Student: The target is a phosphosugar-binding transcriptional regulator from Lactobacillales, or possibly one domain of it: MLIQEKIRQTNFSDAEQNVINYILNRPQSLNLTIKEVAEAAFVHPSTLIRIAKKLDFTGWLEFKTAFSKEQDYLTHHFQTVDANLPFAPKDGLLRIASKLAQLEQTTISDTLSLLQHDALKKAKELLLSARITRIFGNNANTLIAQDFAVKMNRIGKIVTTSQIQGETAYEAYNLTPSDAAILISYTGENKMILQTAHILSQQHVPIIAITSIGDNSLMQLATCTLQMTTRERLYSKIGNFTTNLSITYLLDVLYSVVFAENYQQELDHLIKIGQQIDHRQISSTIMAEKKQPPVQIHDSFTPN

The starting design is a 77-residue minibinder: SDLEFLREGARAIAAAAPNLTLEEARRRLQELIAEGQRRGVLDNAYEAAYDASEAFRREMRRRGIDVPDDEFFKGVN

Predicted starting complex, target first:
């Protein structure tokens, strides 16, 4: 549920409604202090705190930060191509391809705009410390996640996907606090995923959620949340172009931040193993391996 | 830290609530807000003051005195 939807469902006093109307009509008011907003809306600062608490925030600062971020995302126009109907019946082949390229480019930018440093840092820490990581999602989500599992396993991080129907509860119950789970749900309201999340919470297993913007049941159970692009309807669309790409991108980011923790060691490991097992024939010089170390790390004086 | 200072200040006011008059509570809450303003954490200071005021108002209600939740925030500067 979006914060603006919660606002519409919440009963406010006349004073509270004056504040709500003020901030909805003046988006830049969210840059003001609590005192400045209260004065402008002809209320006391306690009115603002009461609003935030009615909306299940700890206070006004938490509310205004979250609400400002949601409003920025909803009003931001990353793309001219519709996520649900990205091309028209009369579009030619290369025009369809061009529109999908534009949609995918903006999907990456949209997903990047939702990344939060502290959520990404927490997810990295959980993946680094986990004995194993198990990924739960619908069939399409777990197919996408298999690529991430391959990448992680090649650097010695044990990652598996949940694929056997009827076994998800057993797979969740057998995880421990030394493990981690990634739960993928666009709506954050999928019943099987929520049952899995409840079991994991009982077992004190850290949960990394990948889900849409706004508050949802999965996010409330998660240790940390990575937000994905949230522009698709459930079924009145040509395909899951933006949701699938957004998940793929977030998992690539997770692999990359884990890899970067021990960059040279992980790279040397991949090369050493590749030299032993990968003897494929090449078809161009672009594919050729070199005798020297493959990449010099260019030192930036501004560390990560 | 500034946030820990505010939390400890609010906790001290809440703990003292059984022994505070309304005017003493107002003075302490206004001073907490003023210190938060000086430290550049005004929004956090109002939140801490509001939470401490709830503890005081709860104590007054036990005594049969109903104090509005905006009582300590009228004309604060």
């Amino acid at each position: 549920m979006l914060i603006q939807e919660k606002i519409r469902q919440t009963n406010f006093s006349d004073a509270e409604q004056n504040v709500i109307n003020y901030i909805l009509n003046r988006p830049q008011s969210l840059n003001l202090t609590i005192k400045e907003v209260a004065e402008a809306a002809f209320v006391h600062p306690s009115t603002l705190i009461r609003i935030a608490k009615k909306l299940d925030f700890t206070g006004w600062l938490e509310f205004k930060t979250a609400f400002s971020k949601e409003q920025d995302y909803l009003t931001h126009h990353f793309q001219t191509v519709d996520a649900n109907l990205p091309f028209a019946p009369k579009d030619g082949l290369l025009r369809i391809a061009s529109k999908l390229a534009q949609l995918e480019q903006t999907t990456i930018s949209d997903t990047l705009s939702l990344l939060q440093h502290d959520a990404l840092k927490k997810a990295k820490e959980l993946l680094l410390s986990a004995r194993i990581t198990r990924i739960f999602g619908n069939n399409a989500n777990t197919l996408i996640a298999q690529d991430f599992a391959v990448k992680m396993n090649r650097i010695g991080k044990i990652v598996t996907t949940s694929q056997i129907q009827g076994e998800t509860a057993y797979e969740a119950y057998n995880l421990t606090p030394s493990d981690a789970a990634i739960l993928i749900s666009y709506t954050g309201e999928n019943k099987m995923i929520l049952q899995t999340a409840h079991i994991l919470s009982q077992q004190h297993v850290p949960i990394i959620a990948i889900t849409s913007i706004g508050d949802n049941s999965l996010m409330q159970l998660a240790t940390c949340t990575l937000q994905m692009t949230t522009r698709e309807r459930l079924y009145s669309k040509i395909g899951n172009f933006t949701t699938n790409l957004s998940i793929t991108y977030l998992l690539d980011v997770l692999y990359s931040v884990v890899f970067a923790e021990n960059y040279q060691q992980e790279l040397d490991h991949l090369i050493k193993i590749g030299q032993q097992i990968d003897h494929r024939q090449i078809s161009s010089t672009i594919m050729a391996e070199k005798k020297q170390p493959p990449v010099q790390i260019h030192d930036s004086f501004t560390p990560n | 830290s500034d946030l820990e200072f505010l939390r400890e200040g609010a906790r001290a006011i809440a703990a003292a609530a059984p022994n505070l008059t309304l005017e003493e509570a107002r003075r302490r809450l206004q001073e907490l807000i003023a210190e938060g303003q000086r430290r550049g954490v005004l929004d956090n200071a109002y939140e801490a003051a509001y939470d401490a005021s709830e503890a005081f108002r709860r104590e007054m209600r036990r005594r049969g005195i109903d104090v509005p939740d905006d009582e300590f925030f009228k004309g604060v500067n």

How does it sit?

Tutor: Every structure and binding effect here is a computer prediction, not a measurement. On the binder's third helix, D43 and E47 hydrogen-bond to the target's backbone, while Y46 and Y50 cover target I34, P45, S46 and I49. Binder D43, D51 and D69 form salt bridges with target K64, K53 and R50, respectively. Binder D70, F73 and K74, in and just beyond the fourth helix, lie along target H44 and S46.

Student: What does Y46E+D51R+F73Y do?

Tutor: It is predicted to weaken binding greatly, and the mutant has no reliable placement. Binder Y46 loses the ring that covers target I34 and P45, D51R puts a positive charge beside target K53, and F73 gains a hydroxyl near target S46. The first two look costly, but their effects can't be separated.

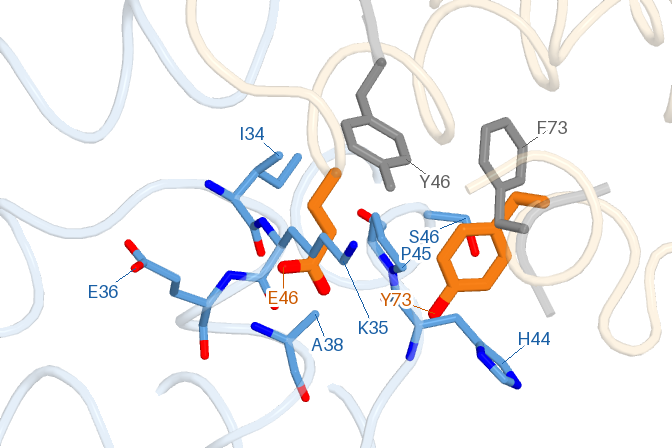
Y46E and F73Y overlaid on the starting pose near target I34, P45 and S46, with old side chains gray, new ones orange and target residues blue. Throughout, dashed lines are the polar contacts of just the one model drawn; the text follows the consensus of the predictions, so the two can differ.

Student: And E47S+Y50S+D69Y?

Tutor: Predicted affinity decreases sharply, with no dependable complex. Serine is probably too short to replace binder E47 at the backbone of target W60 and L61, or binder Y50 against target S46, I49 and K53. D69Y also removes the charge that pairs with target R50.

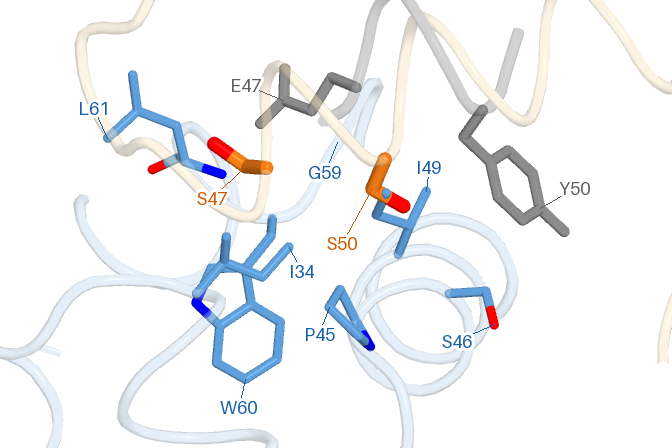
Y50S and E47S overlaid on the starting pose, by target S46, I49, W60 and L61.

Student: What about D69R alone?

Tutor: That edit is predicted to weaken binding severely, leaving the docking uncertain. The aspartate pairs with target R50, whereas arginine would set like charges together. Losing the salt bridge, perhaps with added repulsion, is the likely cause.

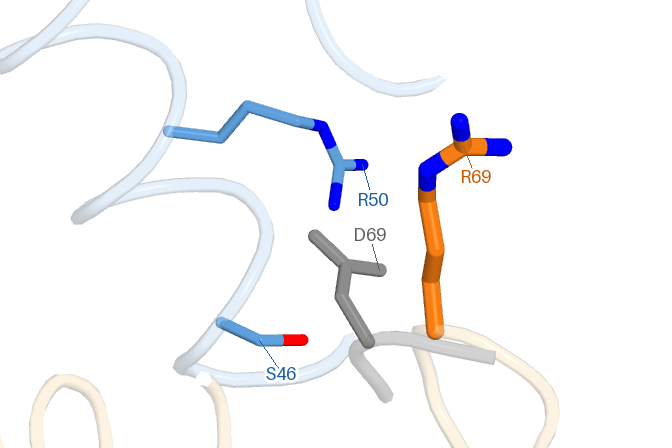
D69R overlaid on the starting pose, beside target S46 and R50.

Student: How does L42I+Y46Q+D69E fare?

Tutor: Predicted affinity decreases steeply, and no clear arrangement emerges. Binder L42 only grazes target T33 and K35, but Y46Q takes the aromatic surface away from target I34 and P45. D69E keeps its charge, though the longer reach may suit target R50 less well. Any of them could contribute.

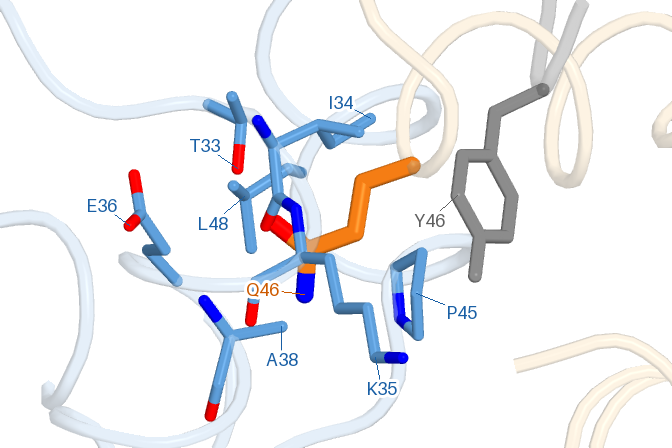
Y46Q overlaid on the starting pose, near target I34, K35 and P45.

Student: What happens with D43P?

Tutor: Predicted affinity is essentially unchanged, but the binder sits differently. The aspartate touches target T33 and I34, hydrogen-bonds to the I34 backbone and pairs with K64. Proline, which can make neither polar interaction, meets target L112 instead. This says little about tolerance for proline in the original pose, and the start remains the running best.

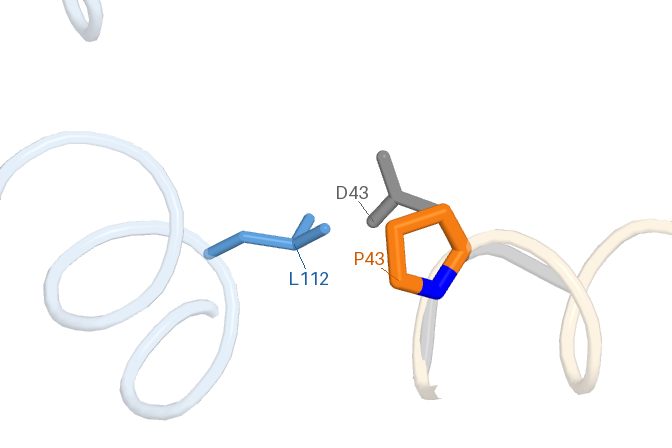
D43P near target L112, with the old binder overlaid on the mutant's pose.

Student: And N77M?

Tutor: It is predicted to weaken binding greatly, and the mutant's position is unresolved. The binder's terminal asparagine only brushes target E39, so the contacts don't explain such a large effect.

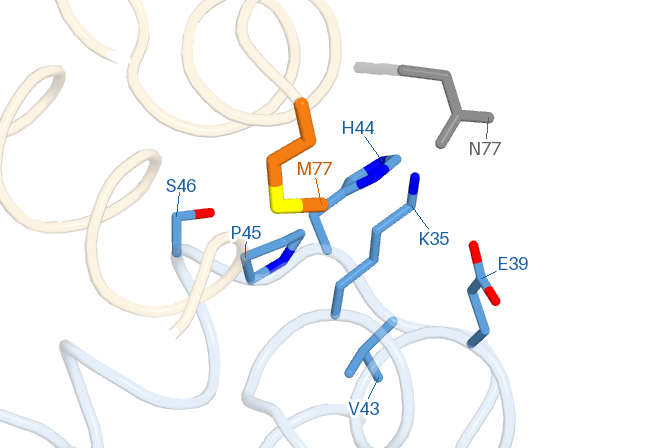
N77M overlaid on the starting pose, near target E39, H44, P45 and S46.

Student: What comes of L42K+E47W+Y50R+D51A?

Tutor: A large decrease in predicted affinity, without a credible docking. Tryptophan lacks the carboxylate with which binder E47 accepts hydrogen bonds from the target's backbone, and D51A removes the partner of target K53. L42K and Y50R add positive charge near target K35 and K53, which probably compounds the loss.

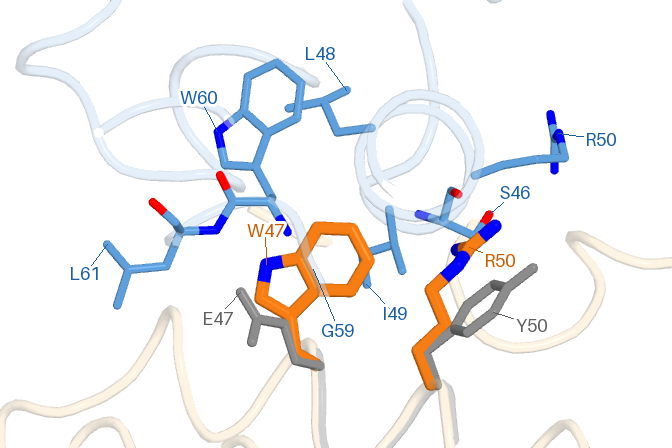
E47W and Y50R overlaid on the starting pose, among target I49, R50, W60 and L61.

Student: How about L42E+D43Y+N44S+V76Y?

Tutor: This mutant is predicted to weaken binding substantially and has no settled pose. Binder L42, N44 and V76 make only glancing contacts. That leaves D43Y a plausible but unproven cause, since it puts a bulky, neutral ring where a small acid engages the target's I34 backbone and K64.

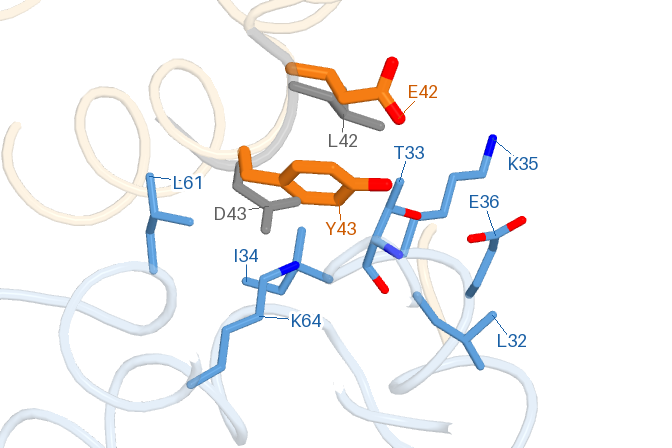
D43Y and L42E overlaid on the starting pose, by target T33, I34, K35 and K64.

Student: And N19D+E47D+D69E+N77D?

Tutor: Predicted affinity decreases sharply, and the complex is poorly defined. Binder N19 is off the interface and N77 is marginal. The other edits preserve charge but alter length, so D47 may fall short of the target's W60 and L61 backbone, and E69 may fit target R50 awkwardly. Keeping the acids is apparently not enough here.

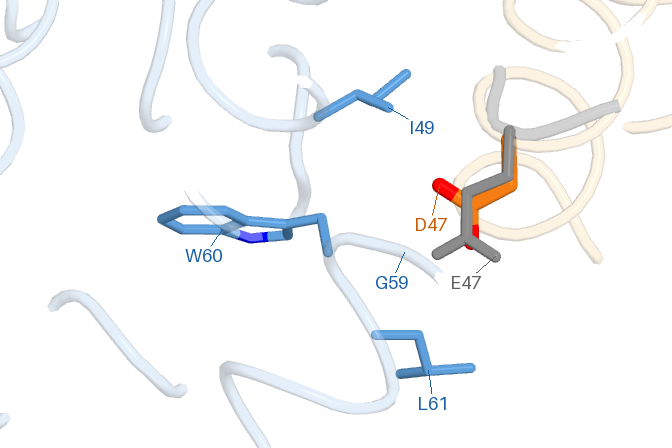
E47D overlaid on the starting pose, near target G59, W60 and L61.

Student: What does P68S do?

Tutor: It is predicted to strengthen binding greatly, and becomes the running best. Neither proline nor serine at this binder loop position makes lasting contact with the target, so the changes come elsewhere. Binder E47 reaches target I49, binder Y50 meets target R50, and binder D70 gains a salt bridge to that same arginine. Binder D70 and K74 leave target H44. Removing the rigid proline may let the fourth helix settle differently.

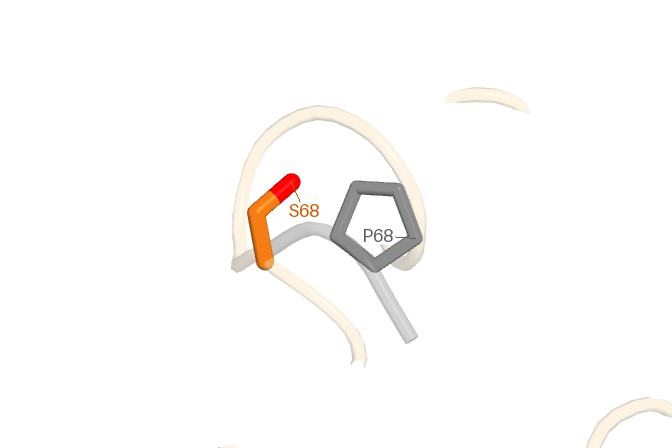
P68S, with no target residue close enough to be drawn.

Student: On that background, what about L42F+Y46A+E47Q+F73M?

Tutor: Predicted affinity decreases heavily, with no trustworthy placement. Y46A strips the cover from target I34 and P45, and E47Q removes the charge facing the target's W60 and L61 backbone. The other edits reshape side chains resting on target K35, H44 and S46. The first two seem likelier causes, though neither is isolated.

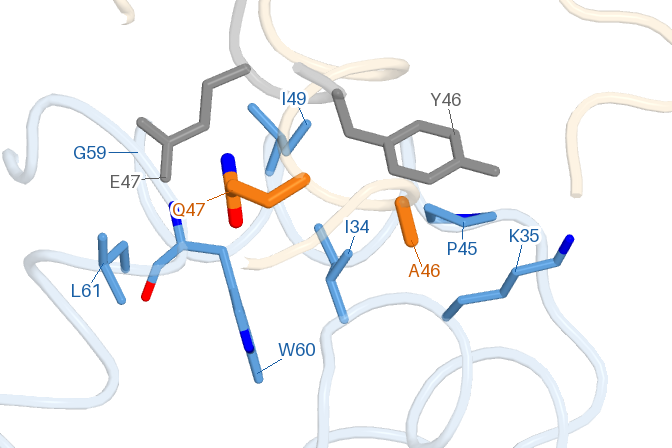
Y46A and E47Q overlaid on the earlier pose, near target I34, P45, W60 and L61.

Student: And N19R+I33V+N77M?

Tutor: Predicted affinity increases, making this the running best. Binder positions 19 and 33 stay off the interface. Where N77 only skims target H44, the flexible, nonpolar methionine lies across H44, P45 and S46. Binder D43 and E47 gain contact with target L61, and binder E54 pairs with target K53. Meanwhile, binder L42 leaves target K35, binder D43 loses its bridge to target K64, and binder V76 loses a backbone hydrogen bond to target H44.

N77M alone lowers predicted affinity in the starting design, so any benefit seems to depend on context, perhaps P68S or the two accompanying edits.

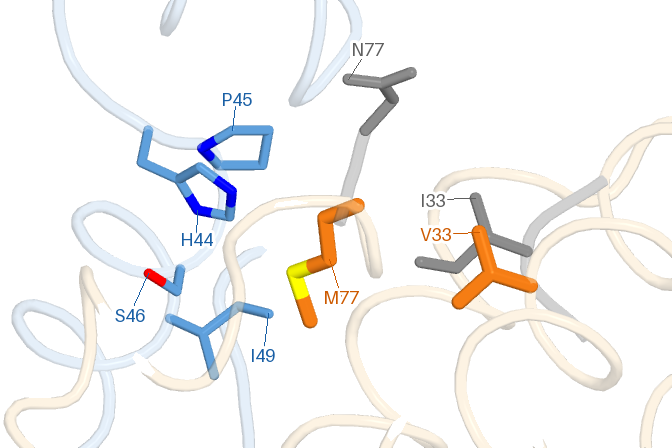
N77M and I33V, with target H44, P45, S46 and I49.

Student: What follows from L29V+N44E+V67I+F73L?

Tutor: Together they are predicted to strengthen binding, and all four join the running best. Binder positions 29 and 67 don't engage the target. Binder E44 rests against target L61, which the shorter asparagine hardly reaches. Binder L73 keeps a backbone hydrogen bond to target H44 but gives up the ring's contacts with H44 and S46. The longer glutamate may help, though the credit belongs to the set.

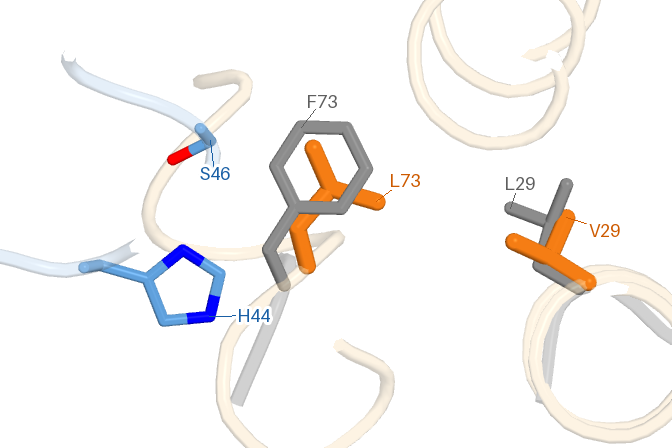
F73L and L29V, with target H44 and S46.

Student: What about D43E+Y50L+E54S+M77F?

Tutor: That combination is predicted to weaken binding greatly, and its docking is unreliable. D43E lengthens the acid at the target's I34 backbone, and Y50L shrinks the surface spanning target S46, I49, R50 and K53. E54S removes a salt bridge to K53, while M77F puts a rigid ring where methionine fits along target H44 to S46. Each could cost something.

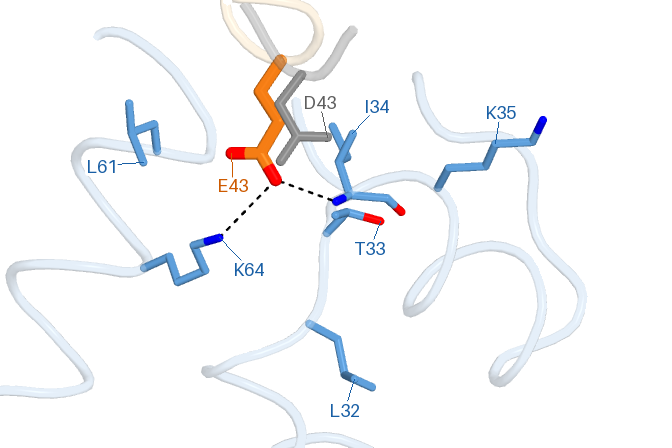
D43E beside target T33, I34, L61 and K64.

Student: And D43P+E54D+D70Y+L73F?

Tutor: Predicted affinity decreases greatly, with no convincing pose. Proline gives up binder D43's hydrogen bond to target I34, E54D shortens a partner of target K53, and D70Y removes a salt bridge to target R50. L73F restores the original ring near target H44. D43P alone leaves predicted affinity about level in the starting design, in another pose, so it can't simply take the blame.

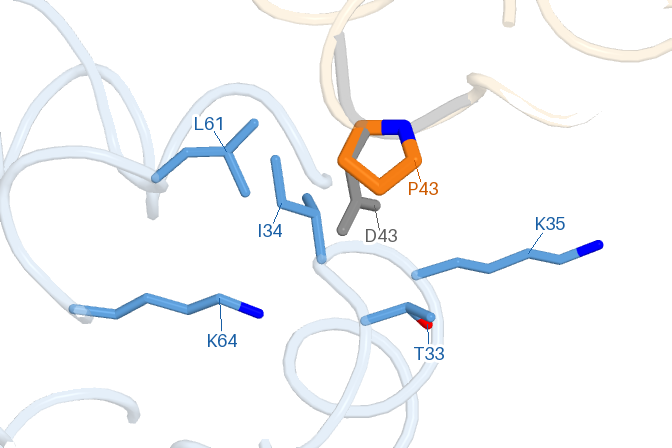
D43P overlaid on the earlier pose, near target T33, I34, L61 and K64.

Student: Which design is best overall?

Tutor: The one carrying N19R+L29V+I33V+N44E+V67I+P68S+F73L+N77M. Its predicted affinity is far higher than the start's, and its interface is modelled with confidence.

Its sequence is: SDLEFLREGARAIAAAAPRLTLEEARRRVQELVAEGQRRGVLDEAYEAAYDASEAFRREMRRRGIDISDDEFLKGVM

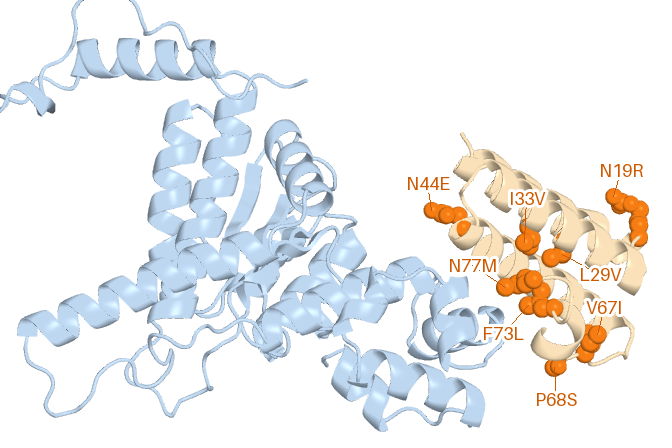
The whole final complex, with the target pale blue, the binder pale orange and side chains that differ from the start as orange spheres.

Student: So what does this target want from a binder?

Tutor: The predictions favor acids around an aromatic center. Binder D43 and E47 accept hydrogen bonds from the target's backbone at I34, W60 and L61. Binder D51 and E54 pair with target K53, and binder D69 and D70 with target R50. Between these groups, binder Y46 covers target I34 and P45, and binder Y50 spans target S46, I49, R50 and K53.

At the edges, the favored binder has serine in place of proline at 68, glutamate at 44 against target L61, leucine at 73 and, in this background, methionine at 77 along target H44 to S46. Of these, only P68S shows a predicted gain by itself.

The predictions argue against a positive charge facing target R50. Less certainly, because those edits come in groups, they also disfavor replacing the two tyrosines, neutralizing the acids, or changing the length of the acids at binder positions 43, 47 and 69.